Client: This site mixes charged side chains with a small greasy patch, spread over helices and loops, so a binder has to satisfy the polar groups it buries. The target is a reactive intermediate/imine deaminase from the Terrabacteria group, and the binder is a nanobody, numbered sequentially rather than by an antibody scheme.

Target: MSAKKTYDGPIAAAGAPYSPVVEANGLVFISGQIPLDPKSRTVVMGDIHEQTKQTLDNLLGALKAAGCGPEDVLKTTIFLTDIGHYGIVNTIYGEVFHTNPPARSAVQVAALPFNVLIEIEAVAVKPD

Starting binder: EVQLVESGGGVVQPGRSLRLSCAASGFTLSYHGLHWVRQAPGKGLEWIGYIIRLAFTKYNPSLKSLVTISRDDSTNTLYLQMNSLRAEDTAIYYCAKIGPGASGRNPLETLAYWGKGTLVTVSS

In silico complex, binder last:
């Protein structure tokens, strides 16, 4: 059993009680990514289109930190505050996850941190 | 309107390198999944690879050592670098873009927008 490793992604935890990326035994767990601009650490201006794009970029950045790409993702979970955004999210999400896509859940929740519209978490496998 | 225009094809000697270009208009290339595909005379389509956001790439395993996909965001242009060309690399080369919300196990199933292609002939 390999020891647990943790990484920062584009958004560091900044002392909060979670790790952006956790790896053990060839599996990689990516904390839920929200649409924070990595430079300013503020929620991006815009609607679901801009928020989905930034959230996916943050997810891809976290994957990169673990030595993974989108083809290594096994499962995503998409949290939305409005399930009516599902179609828009699918279009943007598909630009990243269109070939042999991962397993997925998409659900509506009552609220997300900082009143964001979308959060995405992922599980990946380390490439050999 | 989405448009993709390939260029850089022509006759090239075996063992040489060639870089193909795909000028994109009607969308921001860096936000989208872009693919290269080729078709040799009398053969079916062969997927070469893709590039997506943050420049992640994936290649057909049989071609991985021969090709590199890149892009220039400032000119909205996609590139295919091919090295050590062989006669069997003679083909029409296409760039292609996925359709809105398209997905599939086979990358070719996701492609909705195609260029007209550029012919590469590898001839000694």
């Amino acid at each position: 059993m390999s020891a647990k490793k943790t990484y920062d992604g584009p958004i560091a935890a900044a002392g909060a009680p979670y790790s952006p990326v956790v790896e053990a035994n060839g599996l990689v767990f990516i904390s839920g990514q929200i649409p924070l601009d990595p430079k300013s650490r503020t929620v991006v201006m815009g609607d679901i289109h801009e928020q989905t794009k930034q959230t996916l970029d943050n997810l891809l950045g976290a994957l990169k930190a673990a030595g993974c790409g989108p083809e290594d993702v096994l499962k995503t979970t998409i949290f939305l505050t409005d399930i009516g955004h599902y179609g828009i999210v699918n279009t943007i999400y598909g630009e990243v996850f269109h070939t042999n896509p991962p397993a997925r859940s998409a659900v509506q929740v009552a609220a997300l941190p900082f009143n964001v519209l979308i959060e995405i978490e992922a599980v990946a496998v380390k490439p050999d | 309107e989405v448009q993709l225009v390939e260029s850089g094809g022509g006759v090239v000697q075996p063992g040489r390198s060639l870089r193909l270009s795909c000028a994109a208009s009607g969308f921001t290339l860096s936000y989208h999944g872009l693919h290269w595909v080729r078709q040799a005379p009398g053969k079916g389509l062969e997927w070469i690879g893709y590039i997506i956001r943050l420049a992640f790439t994936k290649y057909n395993p049989s071609l991985k050592s021969l090709v590199t996909i890149s892009r220039d965001d400032s000119t909205n242009t996609l590139y295919l670098q091919m090295n050590s060309l062989r006669a069997e690399d003679t083909a029409i080369y296409y760039c292609a873009k996925i359709g809105p919300g398209a997905s599939g196990r086979n990358p070719l199933e996701t492609l909705a927008y195609w260029g007209k292609g550029t012919l590469v002939t590898v001839s000694s």

Consultant: All structures and outcomes here are computed predictions, plausible but unverified by measurement. Each mutant is compared with the baseline, the best design so far.

Client: Does L54Y hurt or help binding?

Consultant: Neither, by prediction. In CDR2, binder Leu54 rests against target Asp57 and Leu60. Tyrosine also reaches target Gly61 and Lys64, but the wider contact brings no evident gain, so leucine stays.

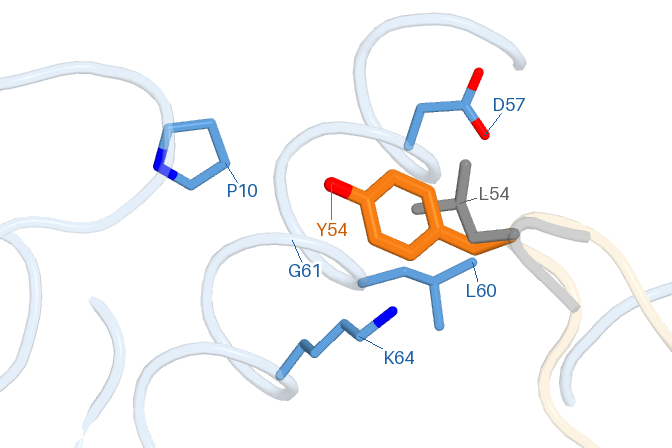
L54Y beside target Asp57, Leu60, Gly61 and Lys64, with the old side chain gray, the new one orange and target residues blue. The close-ups each come from a single predicted structure, whose polar contacts are dashed; a bond that most other predictions lack is treated as absent in the text.

Client: Would binding suffer with G33S?

Consultant: No, it is predicted to improve, and this becomes the baseline. Serine keeps the CDR1 backbone hydrogen bond to target Glu95, and now touches and hydrogen-bonds to target His98. Binder Tyr50 also meets that histidine, while binder His35 loses its bond to it and binder Arg53 leaves target Val96. A small hydroxyl probably suits the polar ring.

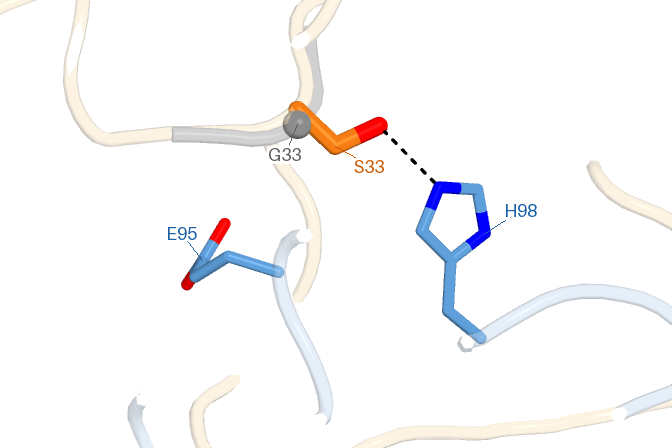
G33S with target Glu95 and His98.

Client: Does S33T leave binding better or worse?

Consultant: Worse, in the model. Threonine still touches target His98, but trades serine's hydrogen bond to it for one to the backbone of target Glu95. The added methyl may turn the hydroxyl away from its better partner.

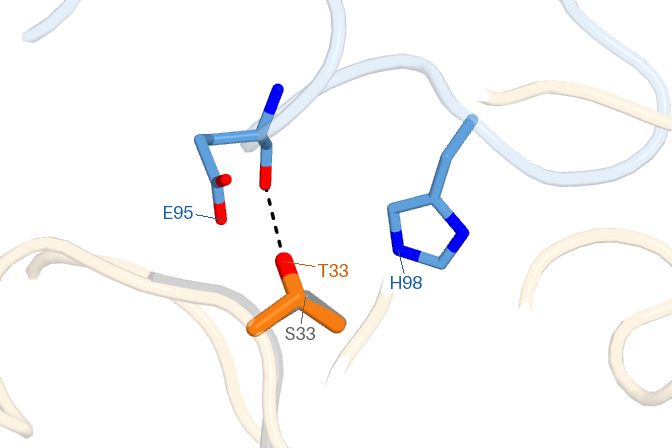
S33T with target Glu95 and His98.

Client: Would G104R be worth keeping?

Consultant: No, predicted binding declines sharply. Gly104 in CDR3 bonds backbone to backbone with target His98 and Asn100. Arginine keeps only the Asn100 bond, and binder Ser103 loses touch with the histidine. The loop may need glycine's flexibility to lie this close.

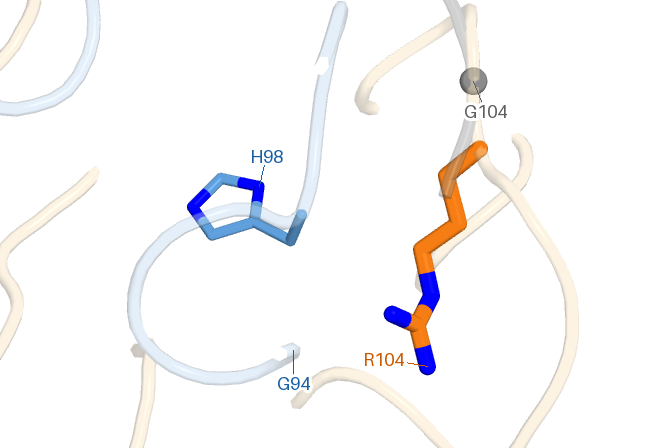
G104R with target Gly94 and His98.

Client: I'm curious whether R105T holds the target more firmly.

Consultant: No, about as firmly, by prediction. Arg105 in CDR3 only grazes target Thr99 and Asn100, while threonine settles against Asn100. The position seems peripheral, and the baseline stands.

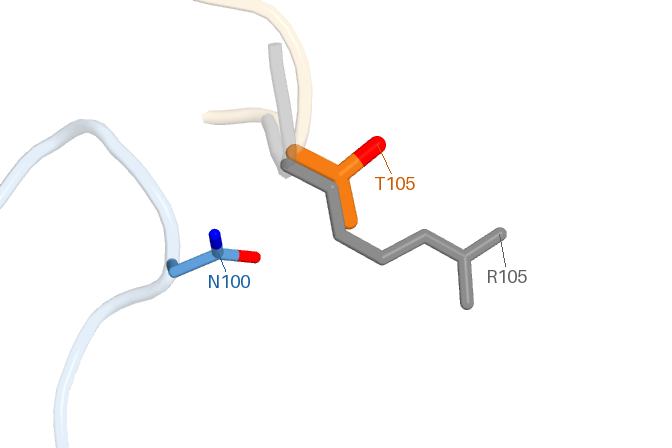
R105T with target Asn100.

Client: True or false: R53F would favor binding.

Consultant: False; it is expected to disfavor binding strongly. Arg53 in CDR2 leans on target Lys53 and forms a salt bridge with target Asp57. Phenylalanine touches both, plus target Leu56, Glu95 and Val96, but cannot pair charges. Elsewhere, binder Tyr31 and Lys97 gain contacts while Ser33 and Lys58 lose some. The added packing apparently cannot replace the bridge.

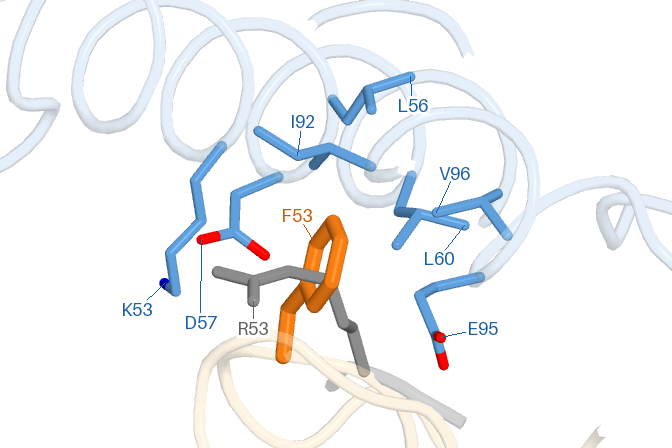
R53F among target Lys53, Leu56, Asp57, Glu95 and Val96.

Client: Say whether H35I hurts or helps.

Consultant: It hurts predicted binding badly. Binder His35 only brushes target His98 in the baseline, yet with isoleucine the binder cannot be placed reliably. So light a contact does not explain the loss.

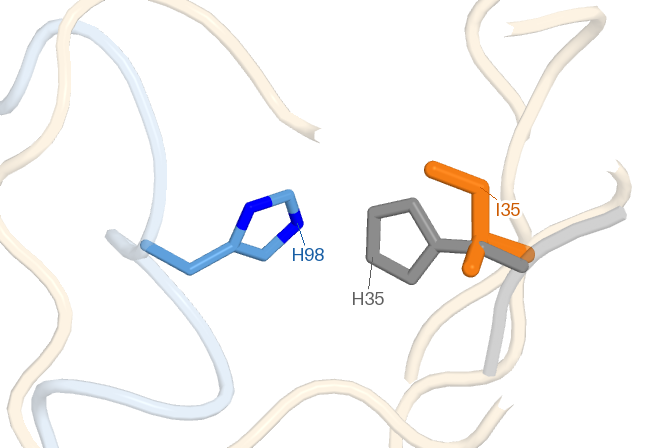
H35I with target His98.

Client: If R53N+S103R+R105L were made, would binding suffer?

Consultant: Yes, severely, in the prediction, and no dependable arrangement emerges. The mutant gives up the bridge to target Asp57, puts a long side chain where serine meets target His98, and alters a light contact with target Thr99 and Asn100. No single swap can be blamed.

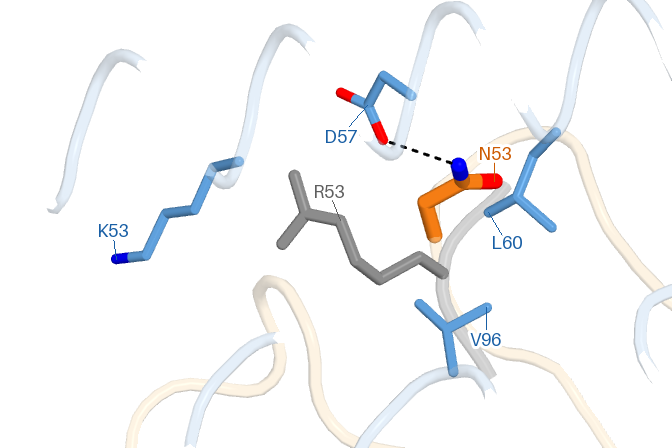
R53N with target Lys53, Asp57, Leu60 and Val96.

Client: Is T110N better or worse than the baseline?

Consultant: Far worse, as modelled. Thr110 in CDR3 lies against target His98. Asparagine instead hydrogen-bonds to that residue's backbone and to target Thr99, and binder Arg105 bonds to target Asn100. However, binder Ser103 and Gly104 both let go of the histidine, suggesting that the new bonds cost the loop its fit.

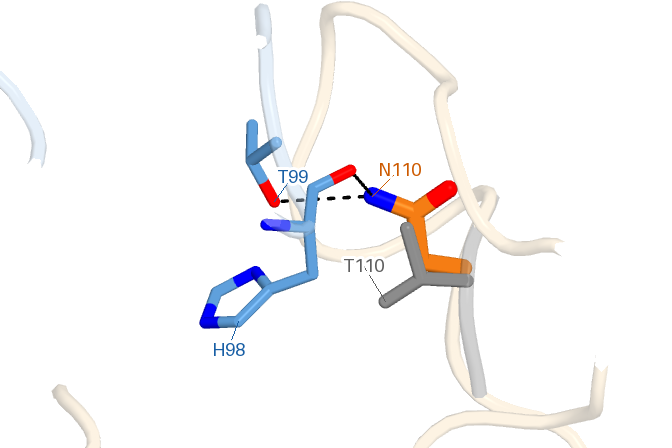
T110N with target His98 and Thr99.

Client: Is I98A worth adopting?

Consultant: No, computed binding falls steeply. Binder Ile98, in CDR3, presses against target Glu95 and His98, and the alanine mutant has no trustworthy placement. Trimming the branched side chain probably removes support for those target residues.

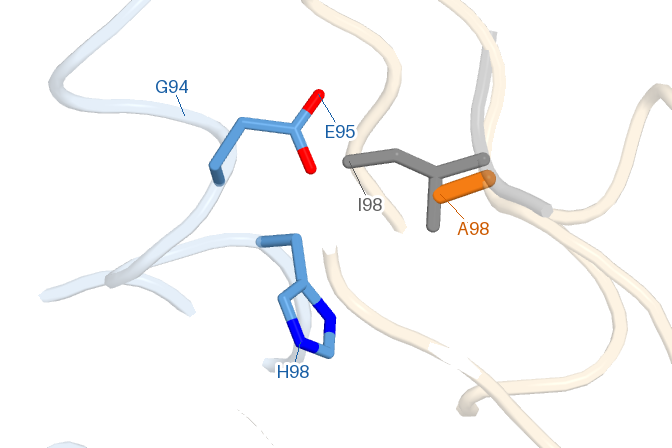
I98A with target Gly94, Glu95 and His98.

Client: Does I98S leave the target bound more firmly?

Consultant: No, less firmly, by prediction. Serine scarcely reaches target Glu95 and His98, again suggesting that isoleucine's bulk matters. The contacts do not explain why serine costs less than alanine.

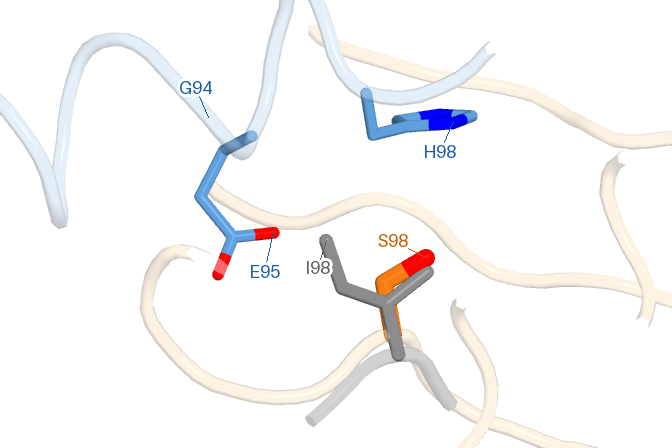
I98S with target Gly94, Glu95 and His98.

Client: True or false: Y31N would favor binding.

Consultant: True, in the model, and it joins G33S in the baseline. At this CDR1 position, tyrosine and asparagine both merely skim target Lys53 and Glu95, so the contacts leave the gain unexplained.

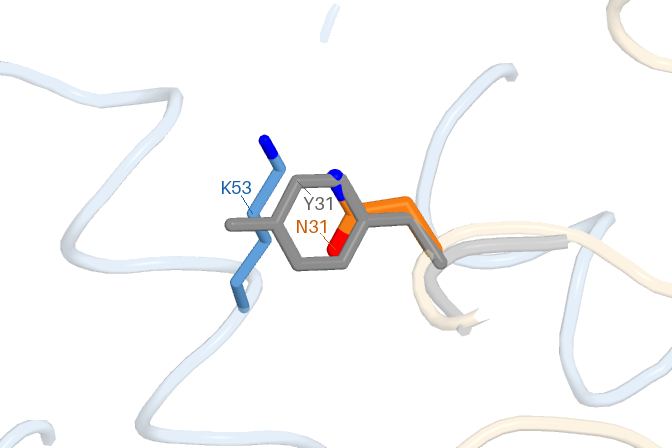
Y31N with target Lys53.

Client: Does S33Y+R53N+G101L help or hurt?

Consultant: It hurts greatly, by prediction, leaving the complex uncertain. The binder loses the serine that bonds to target His98 and the arginine that pairs with target Asp57, and gains bulk near target Asn90 and Thr91. Any of these could contribute.

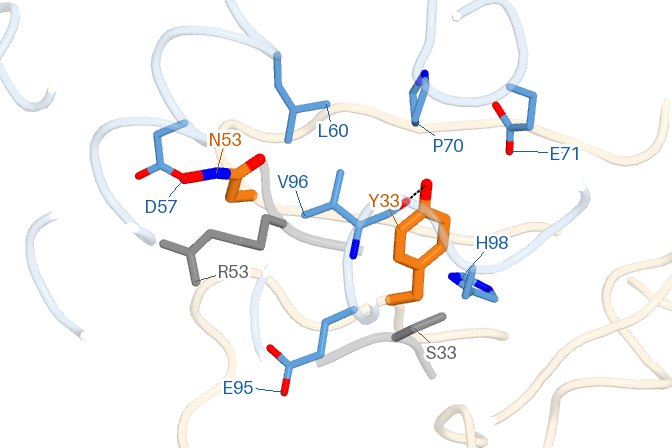
S33Y+R53N with target Asp57, Glu95, Val96 and His98.

Client: Would binding suffer under F56S+P100Y+G101H?

Consultant: Yes, it is expected to suffer heavily, with no convincing binding geometry. Phe56 in CDR2 covers target Leu60, Lys64, Gly69 and Pro70, a surface serine is probably too small and polar to cover. But binder Pro100 and Gly101, both just touching target Thr91, also grow, so the causes cannot be separated.

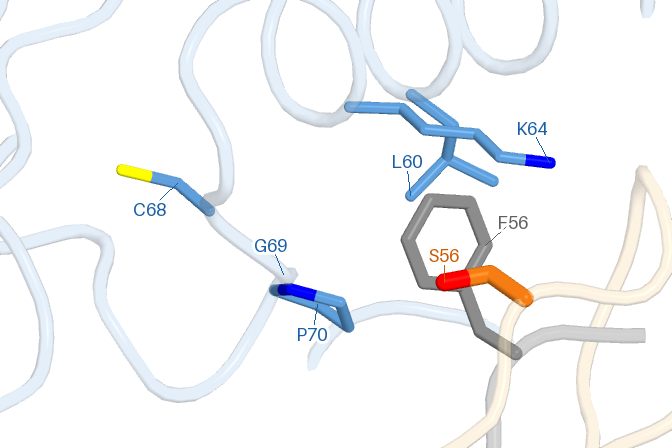
F56S with target Leu60, Lys64, Gly69 and Pro70.

Client: Tell me whether N31D+A55G+I98V leaves binding better or worse.

Consultant: Better, as predicted, and all three enter the baseline. Where asparagine only skims target Lys53, binder Asp31 sits against it and forms a salt bridge. Binder position 55 has no lasting target contact either way. Binder Val98 keeps isoleucine's contact with target His98 but loses Glu95. The charge pair is a plausible contributor, though no mutant isolates it.

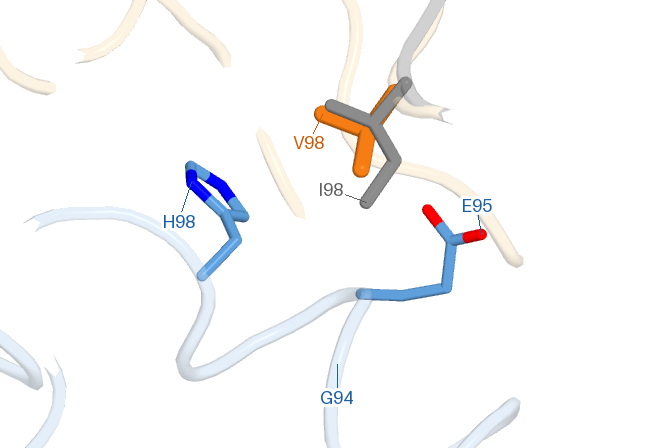
I98V with target Gly94, Glu95 and His98.

Client: If R53G were adopted, would it be worth keeping?

Consultant: No, modelled binding drops sharply. Glycine forfeits the bridge to target Asp57 and the contacts with target Lys53 and Val96, although binder Ile52 now meets target Leu60. Together with R53F, this suggests that the position needs both reach and positive charge.

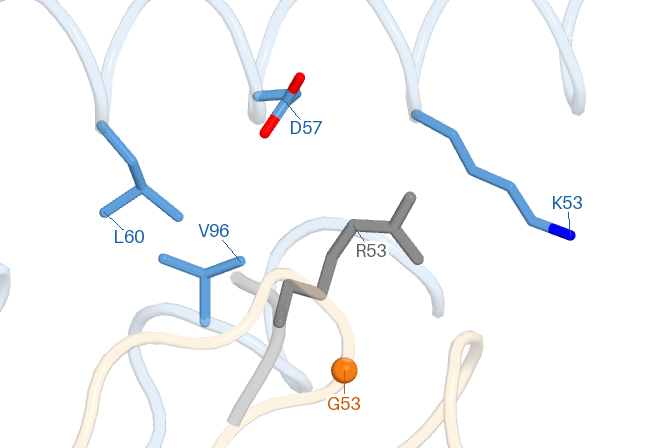
R53G with target Lys53, Asp57, Leu60 and Val96.

Client: On this baseline, I wonder whether L54Y grips more firmly.

Consultant: No, the predicted grip is about the same. Tyrosine adds target Gly61 to leucine's contacts with Asp57 and Leu60. Leucine seems to cover what is useful already, and it stays.

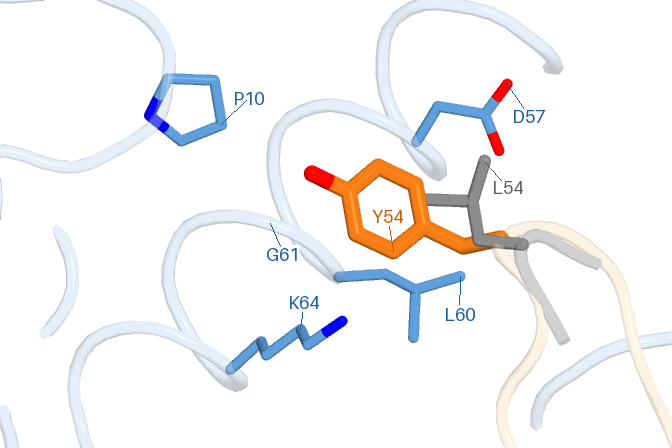
L54Y with target Asp57, Leu60, Gly61 and Lys64.

Client: True or false: V98A would favor binding.

Consultant: False; it is computed to disfavor binding greatly. Valine touches target His98, whereas alanine holds no steady contact. Binder Ser33 gains a hydrogen bond to target Glu95 and binder Ile52 meets target Pro70, but these apparently cannot make up for the missing bulk.

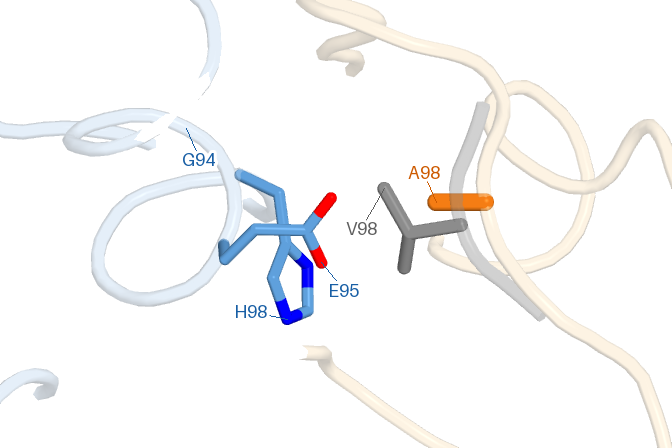
V98A with target Gly94, Glu95 and His98.

Client: Which design is best overall?

Consultant: The one carrying Y31D+G33S+A55G+I98V relative to the start. It is predicted to bind far better than the starting design, and its interface is modelled with confidence.

Final binder: EVQLVESGGGVVQPGRSLRLSCAASGFTLSDHSLHWVRQAPGKGLEWIGYIIRLGFTKYNPSLKSLVTISRDDSTNTLYLQMNSLRAEDTAIYYCAKVGPGASGRNPLETLAYWGKGTLVTVSS

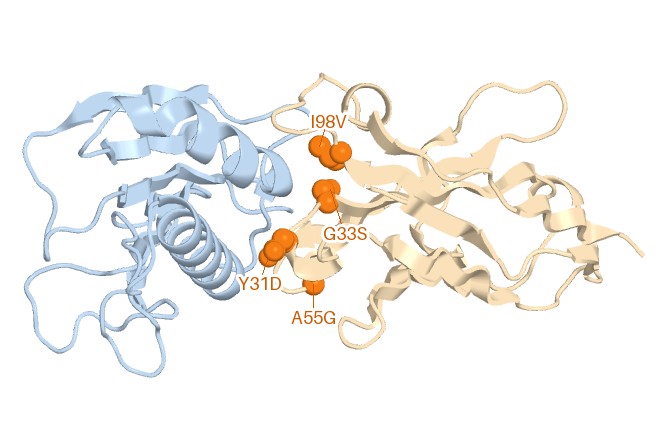
The whole final complex, with the target pale blue, the binder pale orange and side chains that differ from the start as orange spheres.

Client: What does this target want from a binder?

Consultant: The predictions favor a close fit around target His98. On the binder, that means a small hydroxyl at Ser33, a branched hydrophobic residue at 98, and Tyr50, Ser103 and Thr110 alongside, with Gly104 pairing backbones. Binder His32 and the Ser33 backbone hydrogen-bond to target Glu95.

They also favor complementary charges: binder Arg53 against target Asp57 and, less certainly, binder Asp31 against target Lys53. Binder Leu54 and Phe56 supply nonpolar cover around target Leu60, though Phe56 is never swapped alone.

The predictions argue against shrinking binder position 98 to alanine or serine, enlarging Ser33 or Gly104, removing the charge of Arg53, or making H35I or T110N. Binder positions 54 and 105 tolerate the single swaps tried, without gain. Extra contacts are not expected to pay when they displace the salt bridge to target Asp57 or the fit around target His98.